Notebook on a nanobody against an HPt domain-containing protein from Caulobacteraceae

The target was an HPt domain-containing protein from Caulobacteraceae, a mostly helical protein; HPt domains pass phosphoryl groups along bacterial signalling chains. The binder was a nanobody, a single antibody domain that reaches its target mainly through three loops, CDR1 to CDR3. No binding was measured for any of this: the structures and the effects of the mutations are all computed. Both chains are numbered sequentially from their first residue.

Target sequence: MTTADPLAPLRAKFLVRVADDLARLRAADTSMKDRHYIVHRLAGAAGVFGYAGVTDLARDLDDLLLDQGEAPPEAFAELIAALEGLG

Starting nanobody sequence: EVQLVESGGGVVQPGGSLRLSCAASGSITSDSDVAWYRQAPGKQRELVALIDRVDEPLSADSVKGRFTISRVNAKDTVYLQMNSLRPEDTALYYCYMFRLGGRGGYEYWGQGTLVTVSS

The two are predicted to dock like this:
Amino acid sequence: MTTADPLAPLRAKFLVRVADDLARLRAADTSMKDRHYIVHRLAGAAGVFGYAGVTDLARDLDDLLLDQGEAPPEAFAELIAALEGLG
Amino acid sequence: EVQLVESGGGVVQPGGSLRLSCAASGSITSDSDVAWYRQAPGKQRELVALIDRVDEPLSADSVKGRFTISRVNAKDTVYLQMNSLRPEDTALYYCYMFRLGGRGGYEYWGQGTLVTVSS
Repeated sequence: MTTADPLAPLRAKFLVRVADDLARLRAADTSMKDRHYIVHRLAGAAGVFGYAGVTDLARDLDDLLLDQGEAPPEAFAELIAALEGLG
Repeated sequence: EVQLVESGGGVVQPGGSLRLSCAASGSITSDSDVAWYRQAPGKQRELVALIDRVDEPLSADSVKGRFTISRVNAKDTVYLQMNSLRPEDTALYYCYMFRLGGRGGYEYWGQGTLVTVSS
């Protein structure tokens, strides 16, 4: 039996934000600073909504960006793929 | 061991206001996404407002324009300002914090504070 989703009132709003975040992460001209901002915000907010895979990927990427100021393209691709799976 | 303690609940008339507080026993609010949930008698708990780790808020349509979530990290305290209260806002209100740290993060819940909007 499907239980009510206590997050439903805000889940759709979060996912609209995710769609915008995806577009910005995919755009070649988005700066690393702007990418880091998106990643930093997602690491927490995705966890609130129970998207543990996204949280783990975003946290690891956030830490790497904080440490090194950049991250390999495959790390962003992995996060993008996980975000696409939320839809 | 982090504990969250809510306060500020009570009985108000429709159209009234209350401010809920959530005090954390550790210095964790600056590293957390913070939310308020509510649970009305006989109903499922629902998320009503969230303020994320970059201070961007989200709120449910049912409370949009009436409830404002905020955070004062120096006091390790989170607030929910509730205006234009309606009888359907009657519920037990829970403070929730999600903190990154370990794999999957950490969740913290308060015990709740009761808000009654009497008709």

In the starting model, CDR2 lay along target helices rich in charge. Binder D52 and E56 formed salt bridges with target R17, and E56 also reached target R41 and Y37. Binder R53 rested against target H40, while L58 sat against L10 and R17. CDR3 covered a smoother patch, with F98 against target G44, G47 and V48, and L100 against A43. From CDR1, binder D33 touched G44 and V48 and hydrogen-bonded to the backbone of A45. Framework residue L47 added greasy contact with target L7, L10 and F49. This design was the first reference.

The first candidate carried S59→P, at the end of CDR2. The mutation was predicted to be severely damaging, and the reference stayed. S59 had used its backbone to hydrogen-bond with target K13; the model of the proline variant was too uncertain to show what replaced that. A likely reason is that proline stiffens the chain and limits backbone hydrogen bonding.

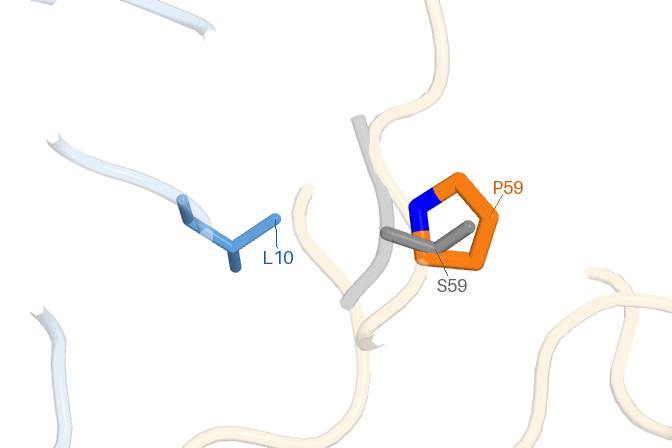
Close-up of S59→P near target L10, with the old side chain in gray, the new one in orange and the target's residues in blue. Only one of the repeated predictions is pictured each time, with dashes for its possible hydrogen bonds; only those that persist from model to model count as bonds in the text.

The next candidate paired E56→D in CDR2 with F98→Y in CDR3. Predicted affinity fell sharply, so neither mutation was kept. E56 had bridged to target R17 and R41, and F98 had covered G44, G47 and V48. No trustworthy placement came back for either new side chain. Aspartate keeps the charge but is shorter, which may have cost it reach; the pair leaves the blame undivided.

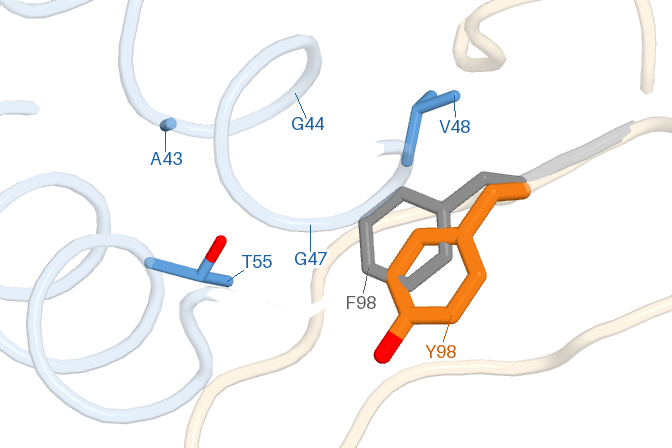
Close-up of F98→Y, laid onto the earlier design's pose, with target A43, G44, G47, V48 and T55.

P57→S in CDR2 and L100→R in CDR3 were then combined on the same reference. Together they were computed to be tolerated, with no real change in predicted affinity, and the reference was left as it was. P57 had offered a backbone hydrogen bond to target R17, and S57 held no lasting contact. R100 kept touching A43, reached R59 and formed salt bridges with target D62 and D63. The new charge pairing may have offset what was lost.

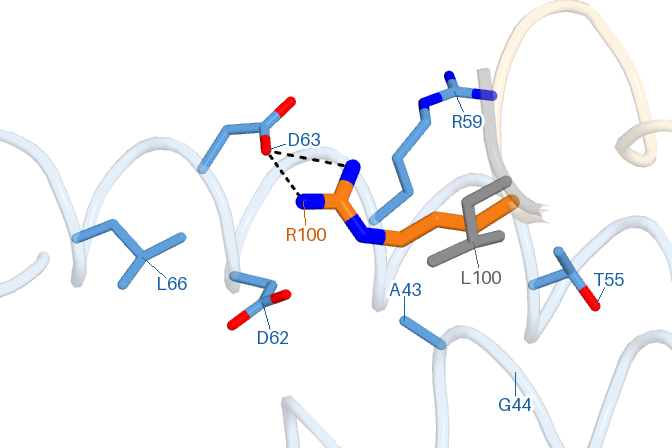
Close-up of L100→R with target A43, G44, T55, R59, D62, D63 and L66.

Another candidate joined S59→D to L100→F. The pair was predicted to be strongly harmful and was dropped. In the reference, S59 bonded through its backbone to target K13 and L100 sat on A43; neither replacement could be placed with confidence. An acid near K13 might have been expected to help, so simple charge does not explain the result. The larger aromatic ring at 100 may have fitted poorly, but the pair cannot show this.

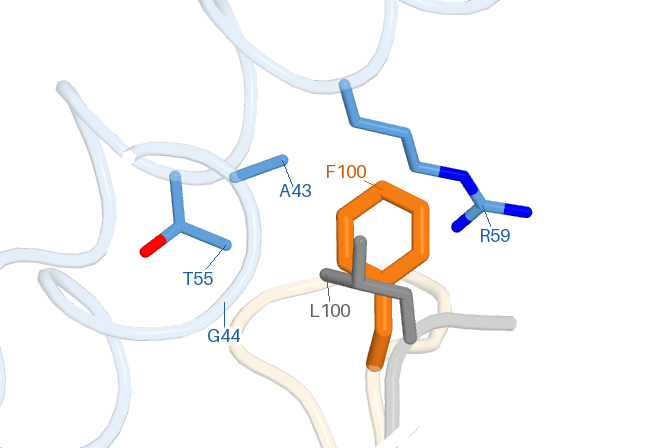
Close-up of L100→F with target A43, G44, T55 and R59.

F98→N and R103→Y, both in CDR3, came next. This candidate was computed to be highly unfavorable, and the reference did not move. F98 had covered target G44, G47 and V48, whereas R103 had made only slight contact with D56 and R59. The modelled position of the variant was unreliable. Asparagine is small and polar, so it probably could not replace the greasy cover of phenylalanine, though R103→Y may have contributed.

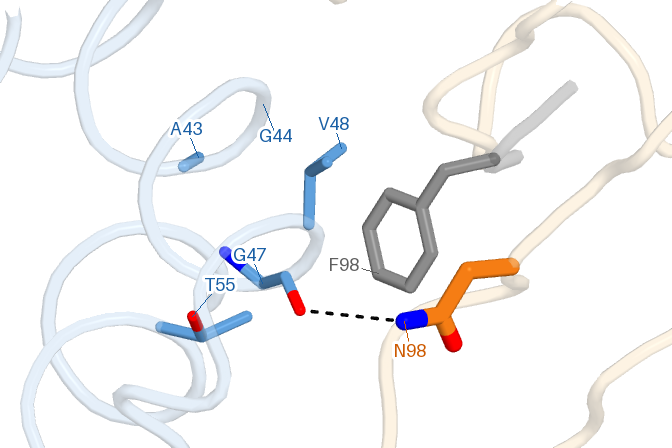
Close-up of F98→N with target A43, G44, G47, V48 and T55.

The following candidate carried F98→Q and L100→I. Predicted affinity dropped steeply, and both mutations were set aside. They altered neighboring greasy contacts, F98 on target G44, G47 and V48 and L100 on A43, and the model could not settle where the new residues went. Glutamine's polar end suits an apolar patch poorly, which is the likelier problem, since isoleucine is about as greasy as leucine. Neither was tested alone.

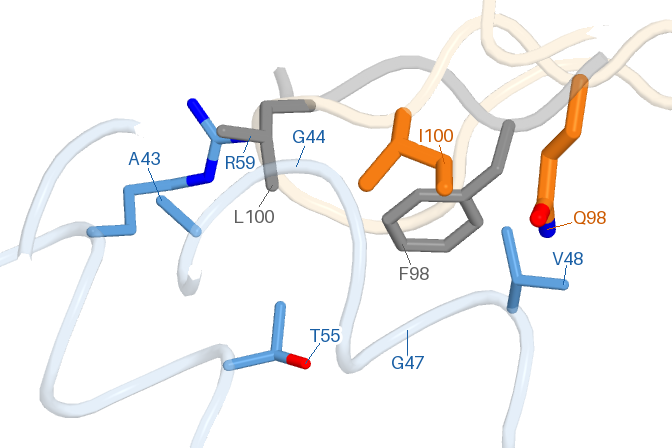
Close-up of F98→Q and L100→I with target A43, G44, G47, V48, T55 and R59.

In CDR2, R53→N was tried together with E56→R. The combination was predicted to be very damaging, and the reference was retained. R53 had rested on target H40, and E56 had paired with R17 and R41. No dependable pose emerged. Swapping an acid for a base beside two target arginines should turn attraction into repulsion, a plausible main cause, with the share due to R53→N unknown.

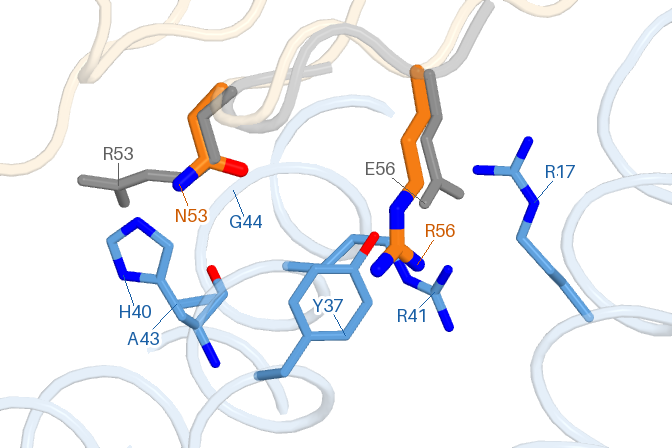
Close-up of R53→N and E56→R, laid onto the earlier design's pose, with target R17, Y37, H40, R41, A43 and G44.

R53→Y was next combined with G104→L in CDR3. The computed effect was strongly unfavorable, and the reference carried on unchanged. R53 had touched target H40, while G104 had used its backbone to hydrogen-bond with D56. Neither new residue had a credible position. Leucine puts a bulky side chain where glycine has none, which may have crowded the loop; tyrosine's part could not be separated.

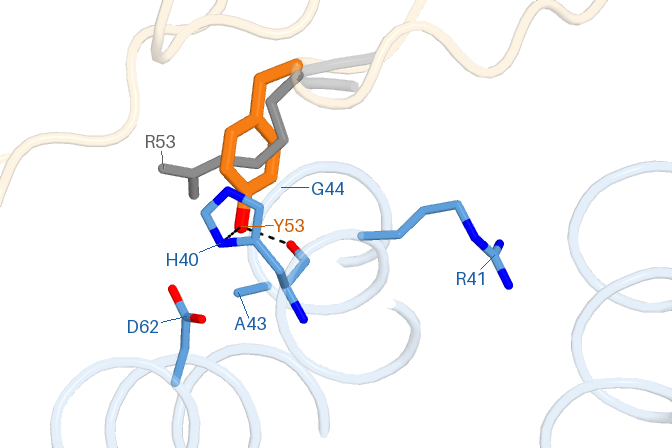
Close-up of R53→Y with target H40, R41, A43, G44 and D62.

A further candidate held S59→K and R103→G. Predicted affinity fell by a large margin, and the reference was kept. S59 had bonded through its backbone to target K13, and R103 had only grazed D56 and R59. The variant's contacts could not be read with any certainty. A lysine close to K13 brings like charges together, which may have hurt, but the change at 103 came with it.

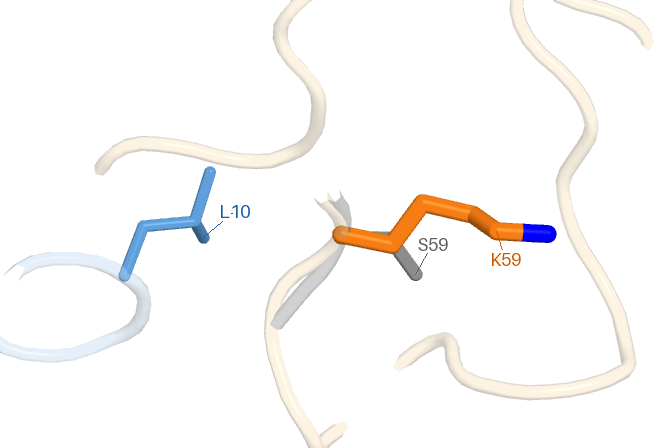
Close-up of S59→K, laid onto the earlier design's pose, with target L10.

D33→I in CDR1 was tested by itself. It was predicted to be harmful, a plain loss, and was not adopted. D33 had lain against target G44 and V48, with its side chain hydrogen-bonded to the backbone of A45. The model gave no firm view of I33. Isoleucine can offer greasy contact but cannot make that hydrogen bond, which is the probable cost.

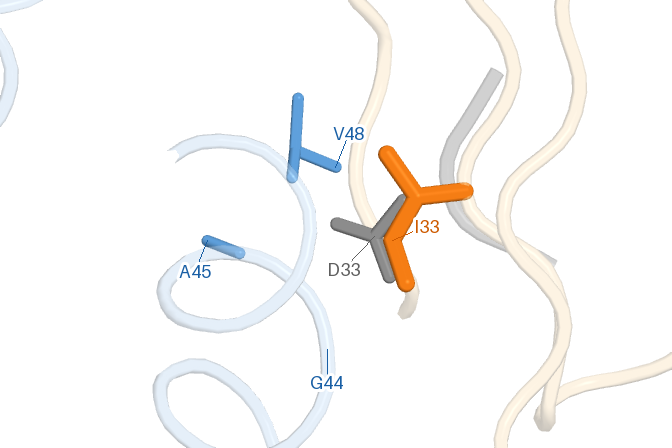
Close-up of D33→I with target G44, A45 and V48.

I28→V, also in CDR1, was another single mutation. It was computed to be favorable, a plain gain, and the variant became the reference. Neither I28 nor V28 held a lasting contact with the target. The one gain listed was elsewhere: binder L100 now also touched target R59. Valine is only slightly smaller than isoleucine, so any effect was probably indirect, and the contacts do not really explain it.

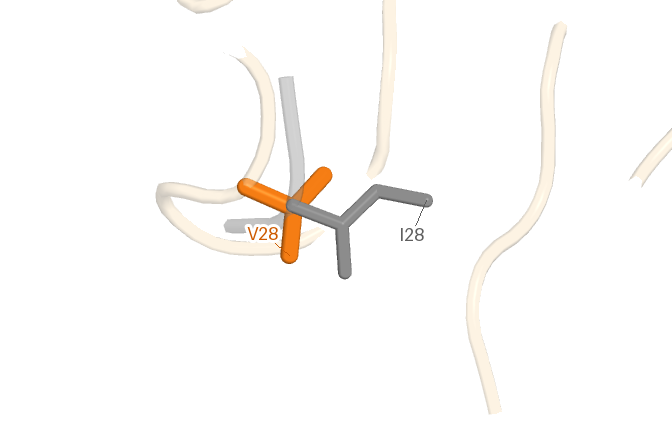
Close-up of I28→V, with no target residue close enough to be drawn.

On this V28 reference, E56→D was paired with L58→D, both in CDR2. The pair was predicted to be severely harmful and was rejected. E56 was hydrogen-bonding to target Y37, and L58 lay on L10 and R17; the variant's placement was too doubtful to interpret. Putting a charged aspartate in place of a greasy leucine beside L10 is a likely cost, though the shorter acid at 56 may share it.

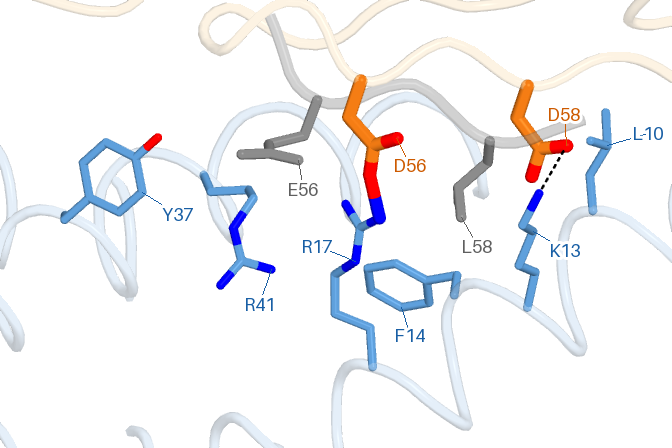
Close-up of E56→D and L58→D with target L10, K13, F14, R17, Y37 and R41.

T29→S in CDR1 and P57→I in CDR2 were introduced together. Predicted affinity rose plainly, and both mutations were carried forward alongside V28. T29 had no steady contact before or after, and I57 lost even the slight touch that P57 had on target R17. Elsewhere, binder E56 gained contact with target Y37 and L58 gained F49, while the backbone bond from S59 to K13 disappeared. The added contacts may have outweighed that bond, but which mutation mattered is unknown.

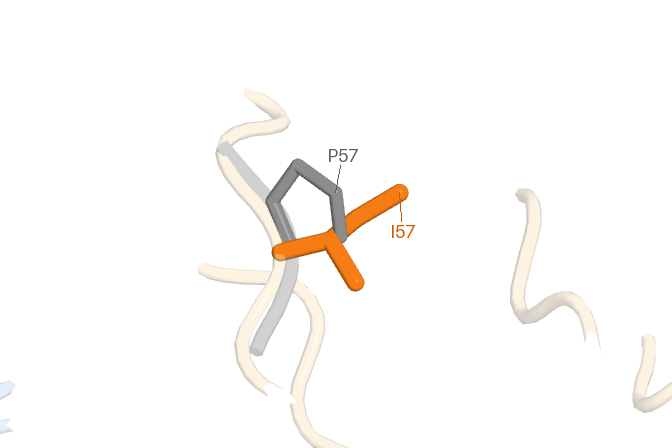
Close-up of P57→I, with no target residue close enough to be drawn.

In CDR3, G101→R was combined with G105→S on the updated reference. The pair was predicted to be advantageous, again by a plain margin, and this variant became the reference. R101 had no lasting contact, and S105 only brushed target R59. Around them, L100 gained T55, and the backbones of R103 and G104 both hydrogen-bonded to R59, with G104 giving up its bond to D56. Replacing two flexible glycines may have steadied the loop, an inference that cannot assign credit to either mutation.

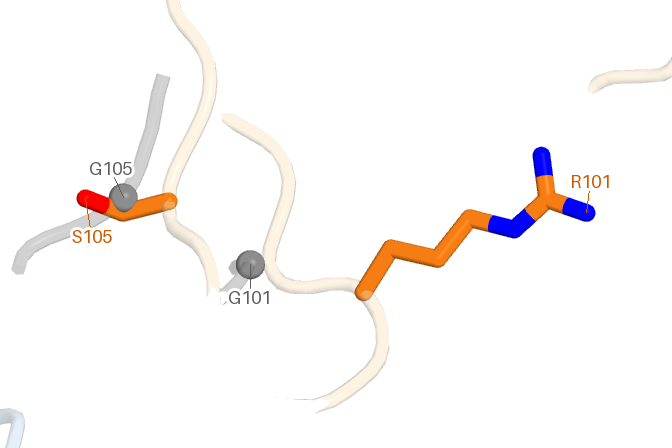
Close-up of G101→R and G105→S, with no target residue close enough to be drawn.

F98→V and L100→R were then tried together. This candidate was computed to be strongly unfavorable, so the reference held. V98 kept V48 but lost target G44 and G47. R100 formed salt bridges with D62 and D63 but gave up A43, T55 and R59. The G104 backbone bond to R59 also vanished, and R53 exchanged R41 for G44. The lost greasy cover probably outweighed the new charge pairs.

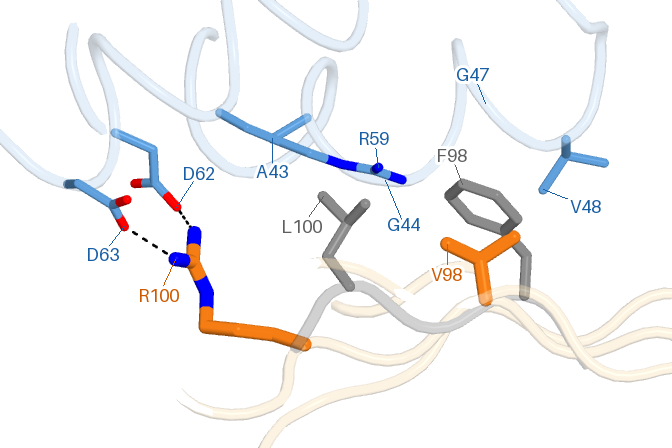
Close-up of F98→V and L100→R with target A43, G44, G47, V48, R59, D62 and D63.

R53→K was made alone in CDR2. The mutation was predicted to be unfavorable, to a plain degree, and was left out. R53 had touched both target H40 and R41; K53 kept H40 only. Positive charge was preserved, so the loss more likely reflects lysine's different shape and smaller contact.

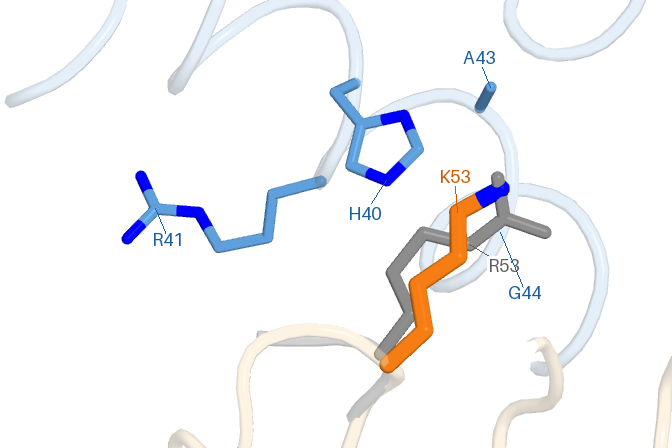
Close-up of R53→K with target H40, R41, A43 and G44.

L100→R was also made alone, on the same reference. Predicted affinity decreased greatly, and leucine stayed. R100 bridged to target D63 and still touched R59, but contact with A43 and T55 was gone, as was the G104 backbone bond to R59; R53 picked up G44. Here leucine had more contacts to lose than when the same change was tolerated beside P57→S, which may be why the salt bridge no longer made up the difference.

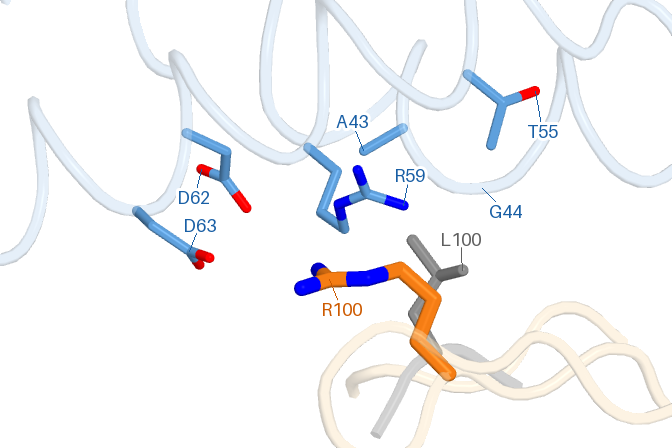
Close-up of L100→R with target A43, G44, T55, R59, D62 and D63.

The best design was therefore the reference carrying I28→V, T29→S, P57→I, G101→R and G105→S. Its predicted affinity was far higher than that of the starting nanobody, and its modelled interface was confident.

Final nanobody sequence: EVQLVESGGGVVQPGGSLRLSCAASGSVSSDSDVAWYRQAPGKQRELVALIDRVDEILSADSVKGRFTISRVNAKDTVYLQMNSLRPEDTALYYCYMFRLRGRGSYEYWGQGTLVTVSS

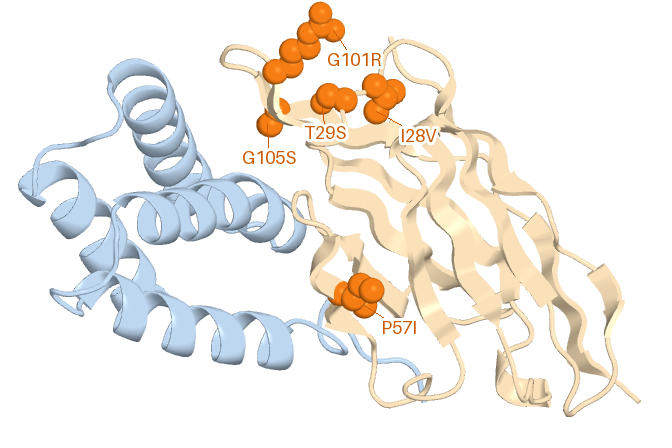
The whole final complex, with the target in pale blue, the binder in pale orange and the side chains that differ from the start as orange spheres.

For this target, the predictions favor a greasy CDR3 surface over the patch formed by A43, G44, G47, V48 and T55. Phenylalanine was kept at binder 98: tyrosine, asparagine, glutamine and valine all appeared in much weaker candidates, though always with a second mutation. Leucine was favored at 100. Arginine there was strongly harmful alone in the improved design, despite its salt bridge, and phenylalanine and isoleucine appeared only in losing pairs.

In CDR2, the predictions favor acids at 52 and 56 facing target R17 and R41. Position 52 was never varied, and the case for glutamate at 56 rests on pairs. Arginine at 53 has firmer support, since even lysine was worse when tested alone. A greasy residue at 58, near L10, F14 and F49, is suggested by one paired trial. At 59, proline is best avoided; aspartate and lysine also did badly, but only in company. The S59 backbone bond itself seems dispensable, as the improved design lost it.

In CDR1, aspartate at 33 was favored over isoleucine, consistent with a polar side chain that can bond to the backbone of A45. The gains came from positions with little or no direct contact, 28, 29, 57, 101 and 105, and only I28→V was shown to help alone. The predictions thus favor leaving the main contact residues in place and making modest changes around them, while avoiding polar replacements on the greasy patch and added positive charge beside the target's arginines.